Client: The target is an SDR family oxidoreductase from a Gemmatimonadota bacterium: MQGIAGRTILITGASRGLGAALAVAFGRAGARVAICARDGQALDAVAEAVVETGAVCYTRALDVRDEGKVEAWVRGAEQALGTPAVLVNNASALGPRVAIAEHDVAAWRETLDVNLTGAFLTSRAVLPFMLHRGDGVILNVSSGAAAPPRVEWGAYAVSKHALEGLSLNLAAELAGTGVRVNIVDPGAMRTEMRAAAYPTEDPAGVKLAAEVTGVFLWLAGDEAREVTGQRFRADEWAERRSSP

The starting nanobody is: QVQLQESGGGLVQAGGSLRLSCAASGGIFSRNNMGWFRQAPGKEREFVAASIPSGGRTYYADSVRGRFTISRDNAKNTVYLEMNSLKPEDTAVYYCAADPPDDNVYGLNPDTAFWGQGTQVTVSS

The predicted pose of the binder on its target:
Amino acid sequence: MQGIAGRTILITGASRGLGAALAVAFGRAGARVAICARDGQALDAVAEAVVETGAVCYTRALDVRDEGKVEAWVRGAEQALGTPAVLVNNASALGPRVAIAEHDVAAWRETLDVNLTGAFLTSRAVLPFMLHRGDGVILNVSSGAAAPPRVEWGAYAVSKHALEGLSLNLAAELAGTGVRVNIVDPGAMRTEMRAAAYPTEDPAGVKLAAEVTGVFLWLAGDEAREVTGQRFRADEWAERRSSP
Amino acid sequence: QVQLQESGGGLVQAGGSLRLSCAASGGIFSRNNMGWFRQAPGKEREFVAASIPSGGRTYYADSVRGRFTISRDNAKNTVYLEMNSLKPEDTAVYYCAADPPDDNVYGLNPDTAFWGQGTQVTVSS
Repeated sequence: MQGIAGRTILITGASRGLGAALAVAFGRAGARVAICARDGQALDAVAEAVVETGAVCYTRALDVRDEGKVEAWVRGAEQALGTPAVLVNNASALGPRVAIAEHDVAAWRETLDVNLTGAFLTSRAVLPFMLHRGDGVILNVSSGAAAPPRVEWGAYAVSKHALEGLSLNLAAELAGTGVRVNIVDPGAMRTEMRAAAYPTEDPAGVKLAAEVTGVFLWLAGDEAREVTGQRFRADEWAERRSSP
Repeated sequence: QVQLQESGGGLVQAGGSLRLSCAASGGIFSRNNMGWFRQAPGKEREFVAASIPSGGRTYYADSVRGRFTISRDNAKNTVYLEMNSLKPEDTAVYYCAADPPDDNVYGLNPDTAFWGQGTQVTVSS
């Protein structure tokens, strides 16, 4: 928890799933939370859950592809809550589950724009604040789809590979500045969305919500101040902290 | 400028009840987010309850949910905190807070809120 209280945390894709869980977890840790997502009603419900932790929450309904609205959200969050300290790039689109050779071009562009360009736009918007302060962390939410090749995962798998590339290059460019960039693969815990659509759920995966959010809180806090350019799997991180 | 004045504090036995009031002046209160915070000696100020005019919503810290009730009387520009089943750990200075309305902000930001001077609540065992 150290290094989180009173800090301003920005989370994209926060209307459900991991993003919503992160908003609440950071609120409980004493952070000020700024959230965005396309679904304004679902976003407002998450903001109410954050208020119940005692935290203040800034909201904007937006699409991360919209450069102007992303800029306005970051400026608004800074003005309402204070200097951005943490950005979690969690917004993501699955896109079509098709072979690449048959992939619709517009859907391809959309998936890459959300998953890659959206993270670039939000990172670009927060970096001036973090660099001026000499402190900050960007956490990019990746996927297991970025590792092994998968048939008929289309632009999604490609976009997560690209997001990891963006993360590593940005971490290298920010070396020595006090601004960190790390990659988190939430693993099976994105199964809340998948469990609603996928009938074979792993009960261990579902009840590990604290393990999925815990790595983000740790990476955002003082214990990880030397950690940058690294990739974490939420389940492996949680096992190391629960196993001697 | 908005001014907030708390009243209703005092000494009470464990299990007892108190009602705190926060009267506002110098502004329009019907649209402000209003809330109560408390600070025990040697501890940081903590959230107790909030009343959000949009949708008539109220929020409570886990430690007080079911025991405390926040309400408002817009005609009197007053917010109340009804405290029941009081415990020694509820002993604190209770502060009223008001934050200007903003469609994009939920809750109260301690750095930007207007604060009252506080009223002492002491719960004896």

Consultant: Nothing here is measured in a lab; both the structures and the effects of mutations are computed predictions.

Client: The first step is I52L/S54I/R57S/Y106I. In the binder's CDR2, I52 and S54 make no steady contact, while R57 salt-bridges target E48. In CDR3, Y106 touches target D44, A47, E48 and T59 and pairs backbones with C57. Is this beneficial for engagement?

Consultant: No, it is predicted to be very detrimental. No reliable pose emerges. Losing the salt bridge may contribute, but four simultaneous mutations obscure the cause.

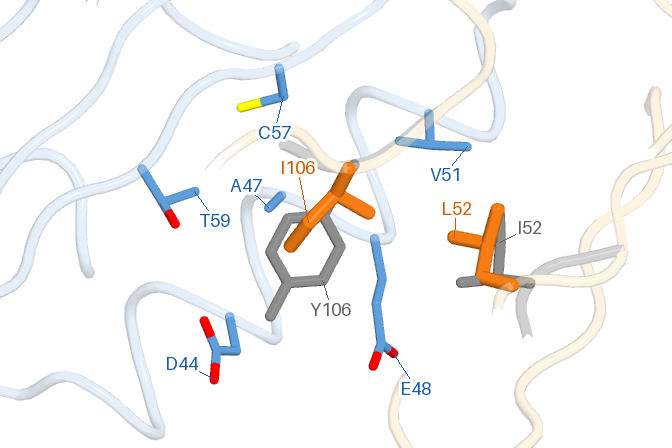
Y106I and I52L near target D44, E48 and C57, with old side chains gray, new ones orange and target residues blue. Here and below, any dashes link polar atoms that lie close in one sampled model; the text follows the consensus of the predictions, so the two can differ.

Client: Binder N109, in CDR3, rests against target V56 and hydrogen-bonds to A80's backbone. Does N109R disrupt association?

Consultant: No, predicted association is greatly promoted, making this the current lead. R109 lies against target A80, and binder P110 replaces D111 in packing against target R32. The loop may settle more favorably.

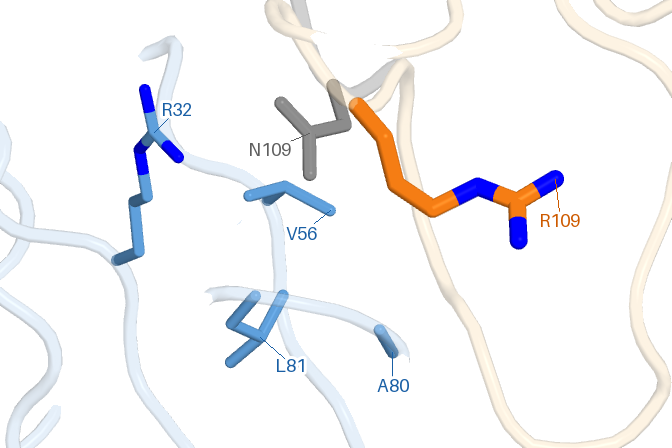
N109R beside target R32, V56, A80 and L81.

Client: Binder N104, in CDR3, touches target Y58 and hydrogen-bonds to T59's backbone, while R109 meets target A80. Is N104W/R109W an upgrade?

Consultant: No, a large predicted downgrade, with no dependable placement. One or both tryptophans may be too bulky.

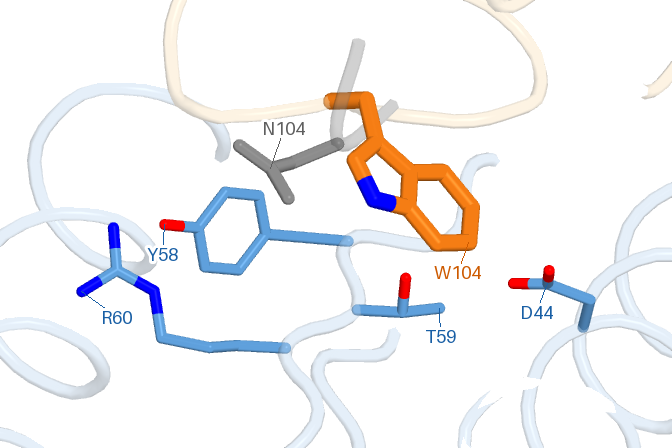
N104W beside target Y58, T59 and R60.

Client: In CDR3, L108 grazes target V56 and D111 salt-bridges target R32. Can L108W/D111P be regarded as beneficial?

Consultant: No, it is modelled as highly detrimental, and the pose becomes uncertain. Proline removes a charge and restricts the backbone, while tryptophan adds bulk; either could be responsible.

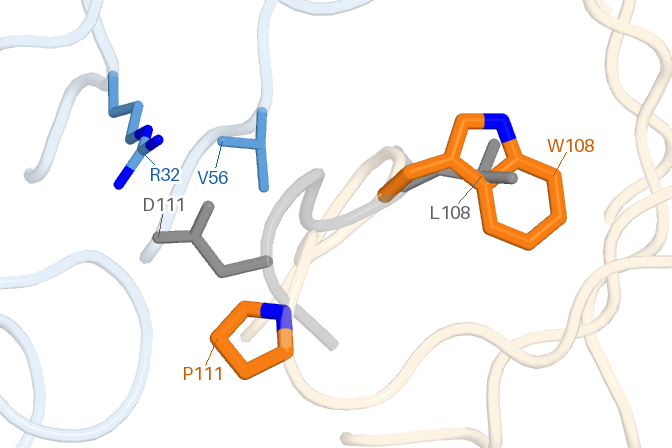
L108W and D111P with target R32 and V56.

Client: Binder G55, in CDR2, has no steady contact, while Y106 hydrogen-bonds to target D44 and covers A47, E48 and T59. Does G55R/Y106I disrupt association?

Consultant: No, computed association is promoted, and both mutations join the current lead. R55 salt-bridges target D44 and E48, while I106 meets target V51 and keeps the backbone bond to C57. Binder R57 adds a bridge to target E52, and binder Y59 a hydrogen bond to target E48. Positive charge plausibly suits this acidic helix, though neither mutation is isolated.

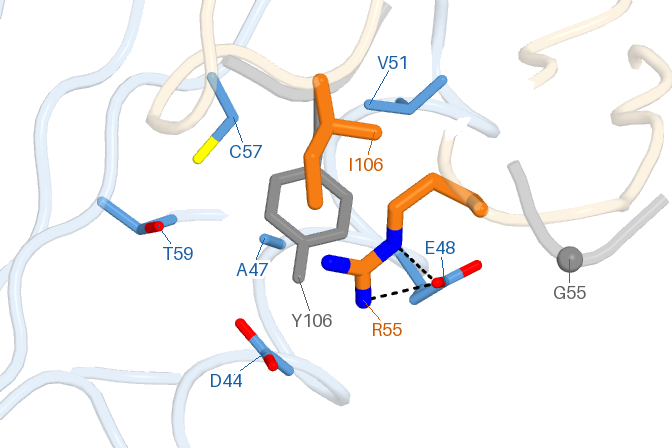
G55R and Y106I with target D44, E48, V51 and C57.

Client: Binder S54 has no lasting target contact. Is S54P an upgrade?

Consultant: No, a predicted downgrade. Proline makes no contact either, but neighboring R55 loses both salt bridges and R57 stops packing against target E48. A stiffer CDR2 may misplace these arginines.

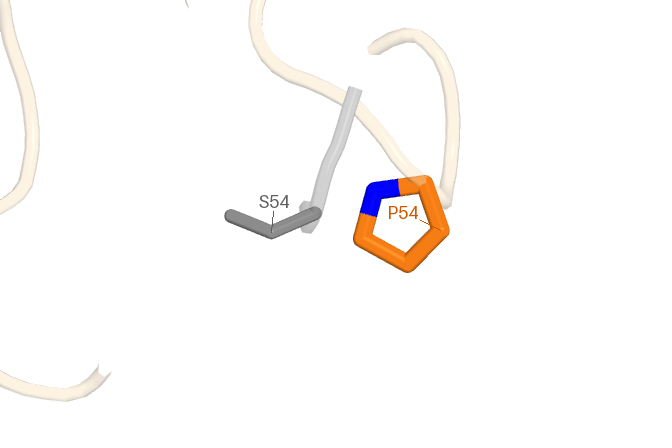
S54P, with no target residue near enough to draw.

Client: Binder R57 bridges target E48 and E52. Is R57K beneficial for engagement?

Consultant: No, it is predicted to be inconsequential, so arginine stays. Lysine bridges only target E48, suggesting that the second bridge is dispensable.

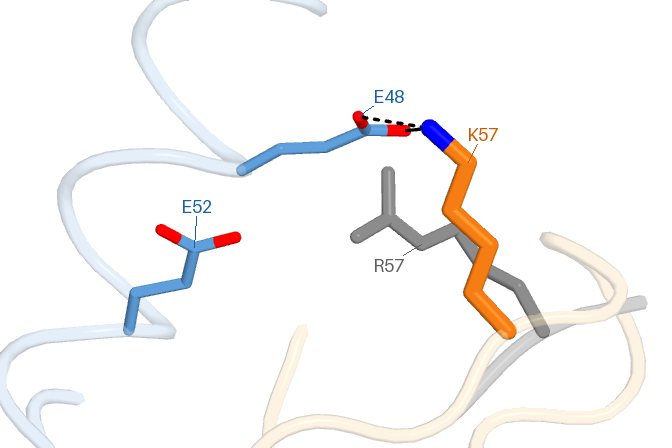
R57K beside target E48 and E52.

Client: Binder I106 touches target V51 and pairs backbones with C57. Does I106V disrupt association?

Consultant: No, modelled association is essentially unaffected, and isoleucine stays. Valine keeps both contacts, and binder R55 gains packing against target E48. Isoleucine's extra carbon apparently adds little.

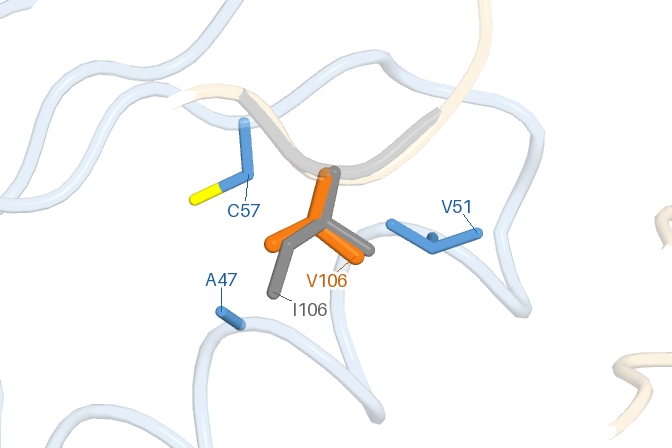
I106V beside target A47, V51 and C57.

Client: Starting from those same isoleucine contacts, is I106F an upgrade?

Consultant: No, more of a predicted sidegrade, and it is not kept. The ring reaches target D44, A47, E48 and T59, while binder R55 loses its bridge to E48. The backbone bond persists and may matter more than side-chain size.

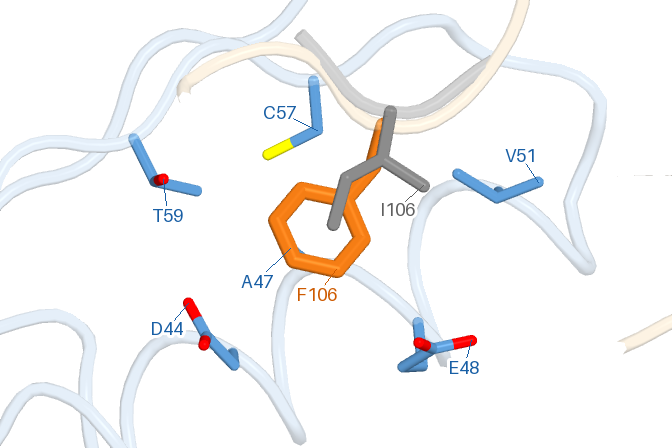
I106F among target D44, A47, E48, C57 and T59.

Client: Binder G107, in CDR3, only brushes target V51 and V56. Can G107S be considered beneficial?

Consultant: No, it is computed to be detrimental. Serine sits against target V51, but binder N104 loses contact with target R60. Glycine's smallness or flexibility may help the loop fit.

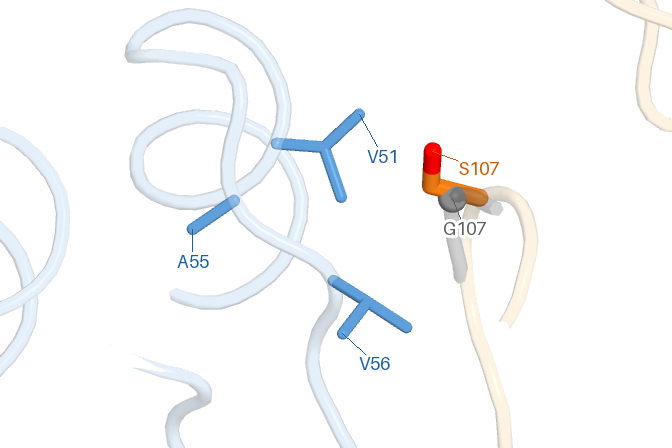
G107S beside target V51, A55 and V56.

Client: Binder R57 bridges target E48 and E52, and binder N104 contacts target Y58, T59 and R60. Does R57E/N104T disrupt association?

Consultant: Yes, predicted association is severely disrupted. E57 puts negative charge beside target E48, while T104 keeps target Y58 and T59 but loses R60. Repulsion is a likely cause, though threonine may contribute.

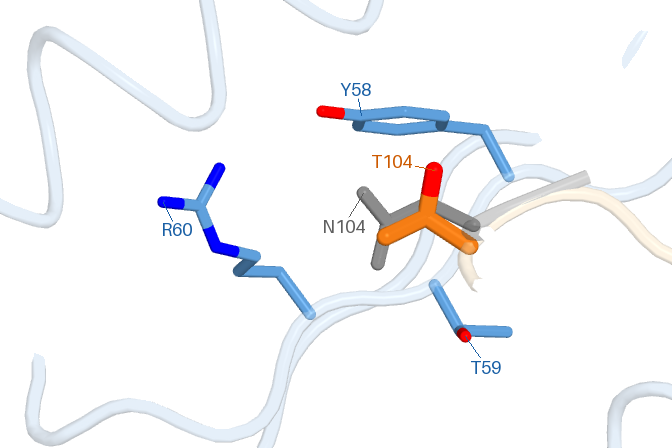
N104T beside target Y58, T59 and R60.

Client: Binder R55 bridges target D44 and E48, and binder I106 touches target V51. Is R55Y/I106L an upgrade?

Consultant: No, a modelled sidegrade, leaving the current lead unchanged. Y55 leans on target E48, and L106 on target A47, E48 and V51. Added packing may offset the loss of R55's bridges and of binder R57's bridge to target E52.

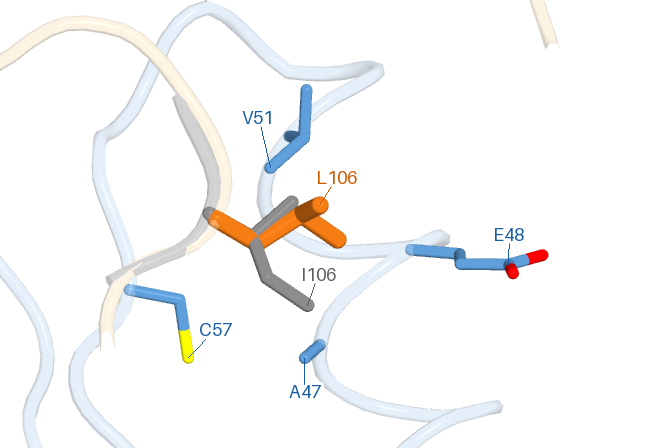
I106L beside target A47, E48, V51 and C57.

Client: Binder R57 bridges the target's acidic helix, N104 and V105 both touch target Y58, and L108 skims target V56. Is R57Y/N104Y/V105I/L108M beneficial?

Consultant: No, it is predicted to be strongly detrimental, yielding no trustworthy pose. Lost charge or crowding against the target strand could explain it.

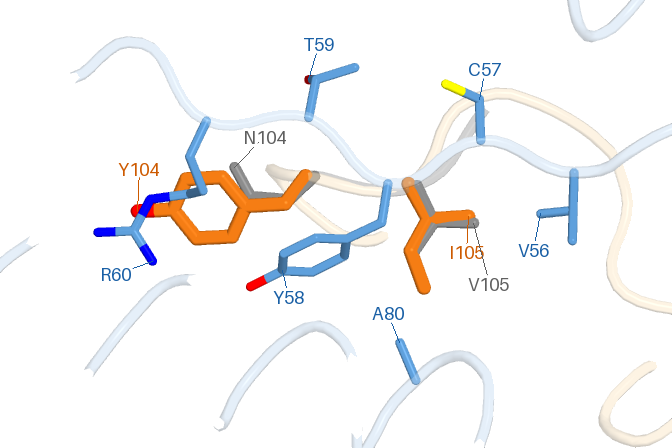
N104Y and V105I near target C57, Y58, T59 and R60.

Client: Binder L108 makes only glancing contact with target V56. Does L108F disrupt association?

Consultant: No, association is expected to improve, and this becomes the current lead. F108 still only grazes V56. Binder framework residue F47 gains contact with target E52, and I106 with target A47, while the bridges from R57 to target E52 and D111 to target R32 disappear. The contacts don't clearly explain the gain, which may be indirect.

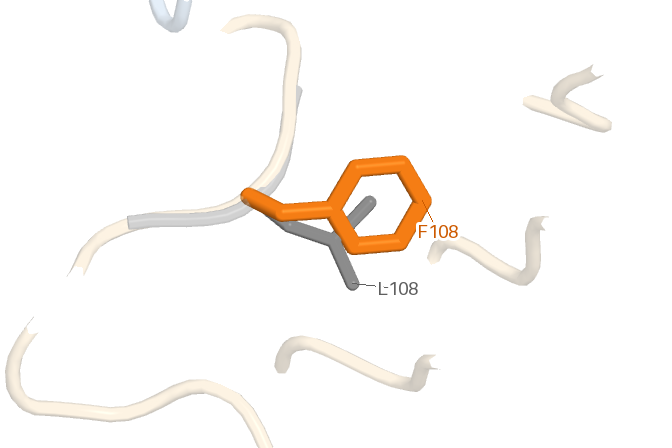
L108F, with no target residue close enough to show.

Client: Binder N104 and V105 lie along the target strand at Y58, I106 contacts target A47, E48, V51 and C57, and G107 brushes target V51 and V56. Is N104Q/V105W/I106F/G107L an upgrade?

Consultant: No, a steep computed downgrade, without a convincing pose. I106F alone is tolerated in an earlier lead, so added bulk at the other positions seems the likelier problem.

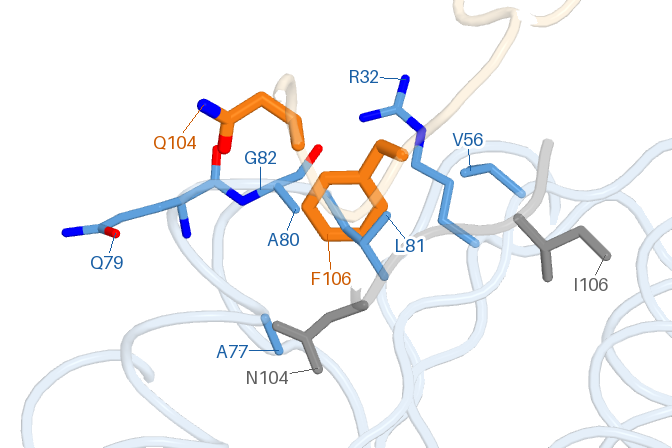
I106F and N104Q, with the variant overlaid on the earlier pose, near target R32, V56, A80 and L81.

Client: Binder R57 bridges target E48, R109 touches target A80, and CDR3's P100 and D102 lack steady contacts. Can R57K/P100E/D102E/R109N be regarded as beneficial?

Consultant: Yes, it is predicted to be beneficial and becomes the current lead. K57 keeps the bridge, E100 makes no steady contact, E102 grazes target A80, and N109 hydrogen-bonds to A80's backbone. Binder D111 regains its bridge to target R32, while binder Y59 and V105 lose packing against target V51 and Y58, respectively. No single mutation can take the credit, but arginine at 109 is evidently unnecessary here.

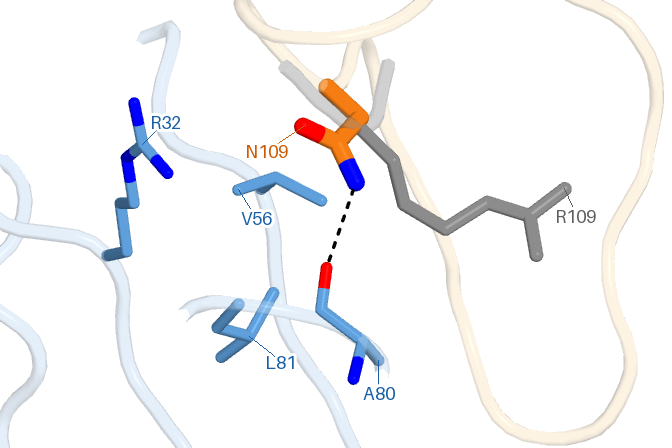
R109N beside target R32, V56, A80 and L81.

Client: Binder R55 bridges target D44 and E48, K57 also bridges E48, F108 skims target V56, and CDR3's T112 has no steady contact. Does R55G/K57S/F108L/T112I disrupt association?

Consultant: Yes, modelled association is badly disrupted. G55, S57 and I112 make no lasting contacts, and L108 still skims V56. Binder Y59 loses its hydrogen bond to target E48 and I106 loses packing, although Y59 and N109 gain some. Removing both positive charges facing the acidic helix probably hurts most.

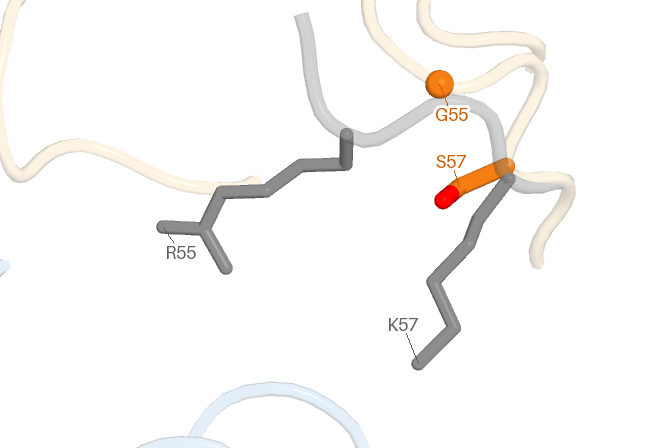
R55G and K57S, with the old binder overlaid on the new pose and no target residue near enough to draw.

Client: Which design is best overall?

Consultant: The one carrying G55R/R57K/P100E/D102E/Y106I/L108F, predicted to be far better than the start, with a confidently modelled interface: QVQLQESGGGLVQAGGSLRLSCAASGGIFSRNNMGWFRQAPGKEREFVAASIPSRGKTYYADSVRGRFTISRDNAKNTVYLEMNSLKPEDTAVYYCAADEPEDNVIGFNPDTAFWGQGTQVTVSS

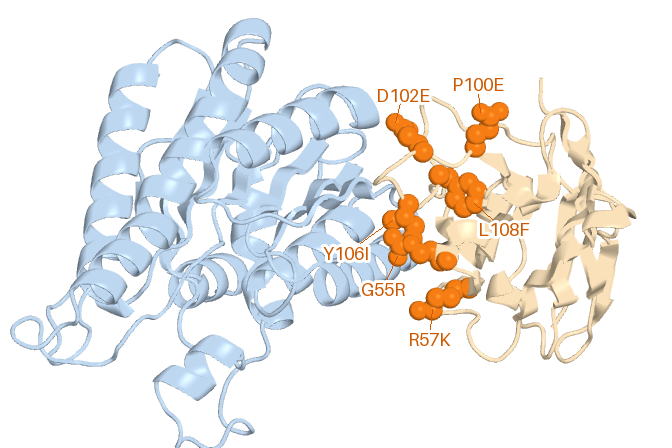
The whole final complex, with the target pale blue, the binder pale orange and side chains that differ from the start as orange spheres.

Client: What does this target want from a binder?

Consultant: The predictions favor positive charge facing the target helix bearing D44, E48 and E52. The binder supplies R55, arginine or lysine at 57, and framework R65, with aromatic packing from F47 and Y59. Tyrosine at 55 is tolerated alongside L106.

They also favor CDR3 pairing backbones with target C57 and T59, through N104 and a hydrophobic residue at 106, where isoleucine, valine and phenylalanine fare alike. Glycine is preferred at 107 and phenylalanine at 108, despite scant contact. Binder 109 reaches target A80 as arginine or asparagine, depending on context, while P110 and D111 engage target R32.

They disfavor proline at binder 54 and serine at 107. Judging only from combined mutations, they also argue against negative charge at 57, stripping CDR2's positive charges, and bulky replacements at 104.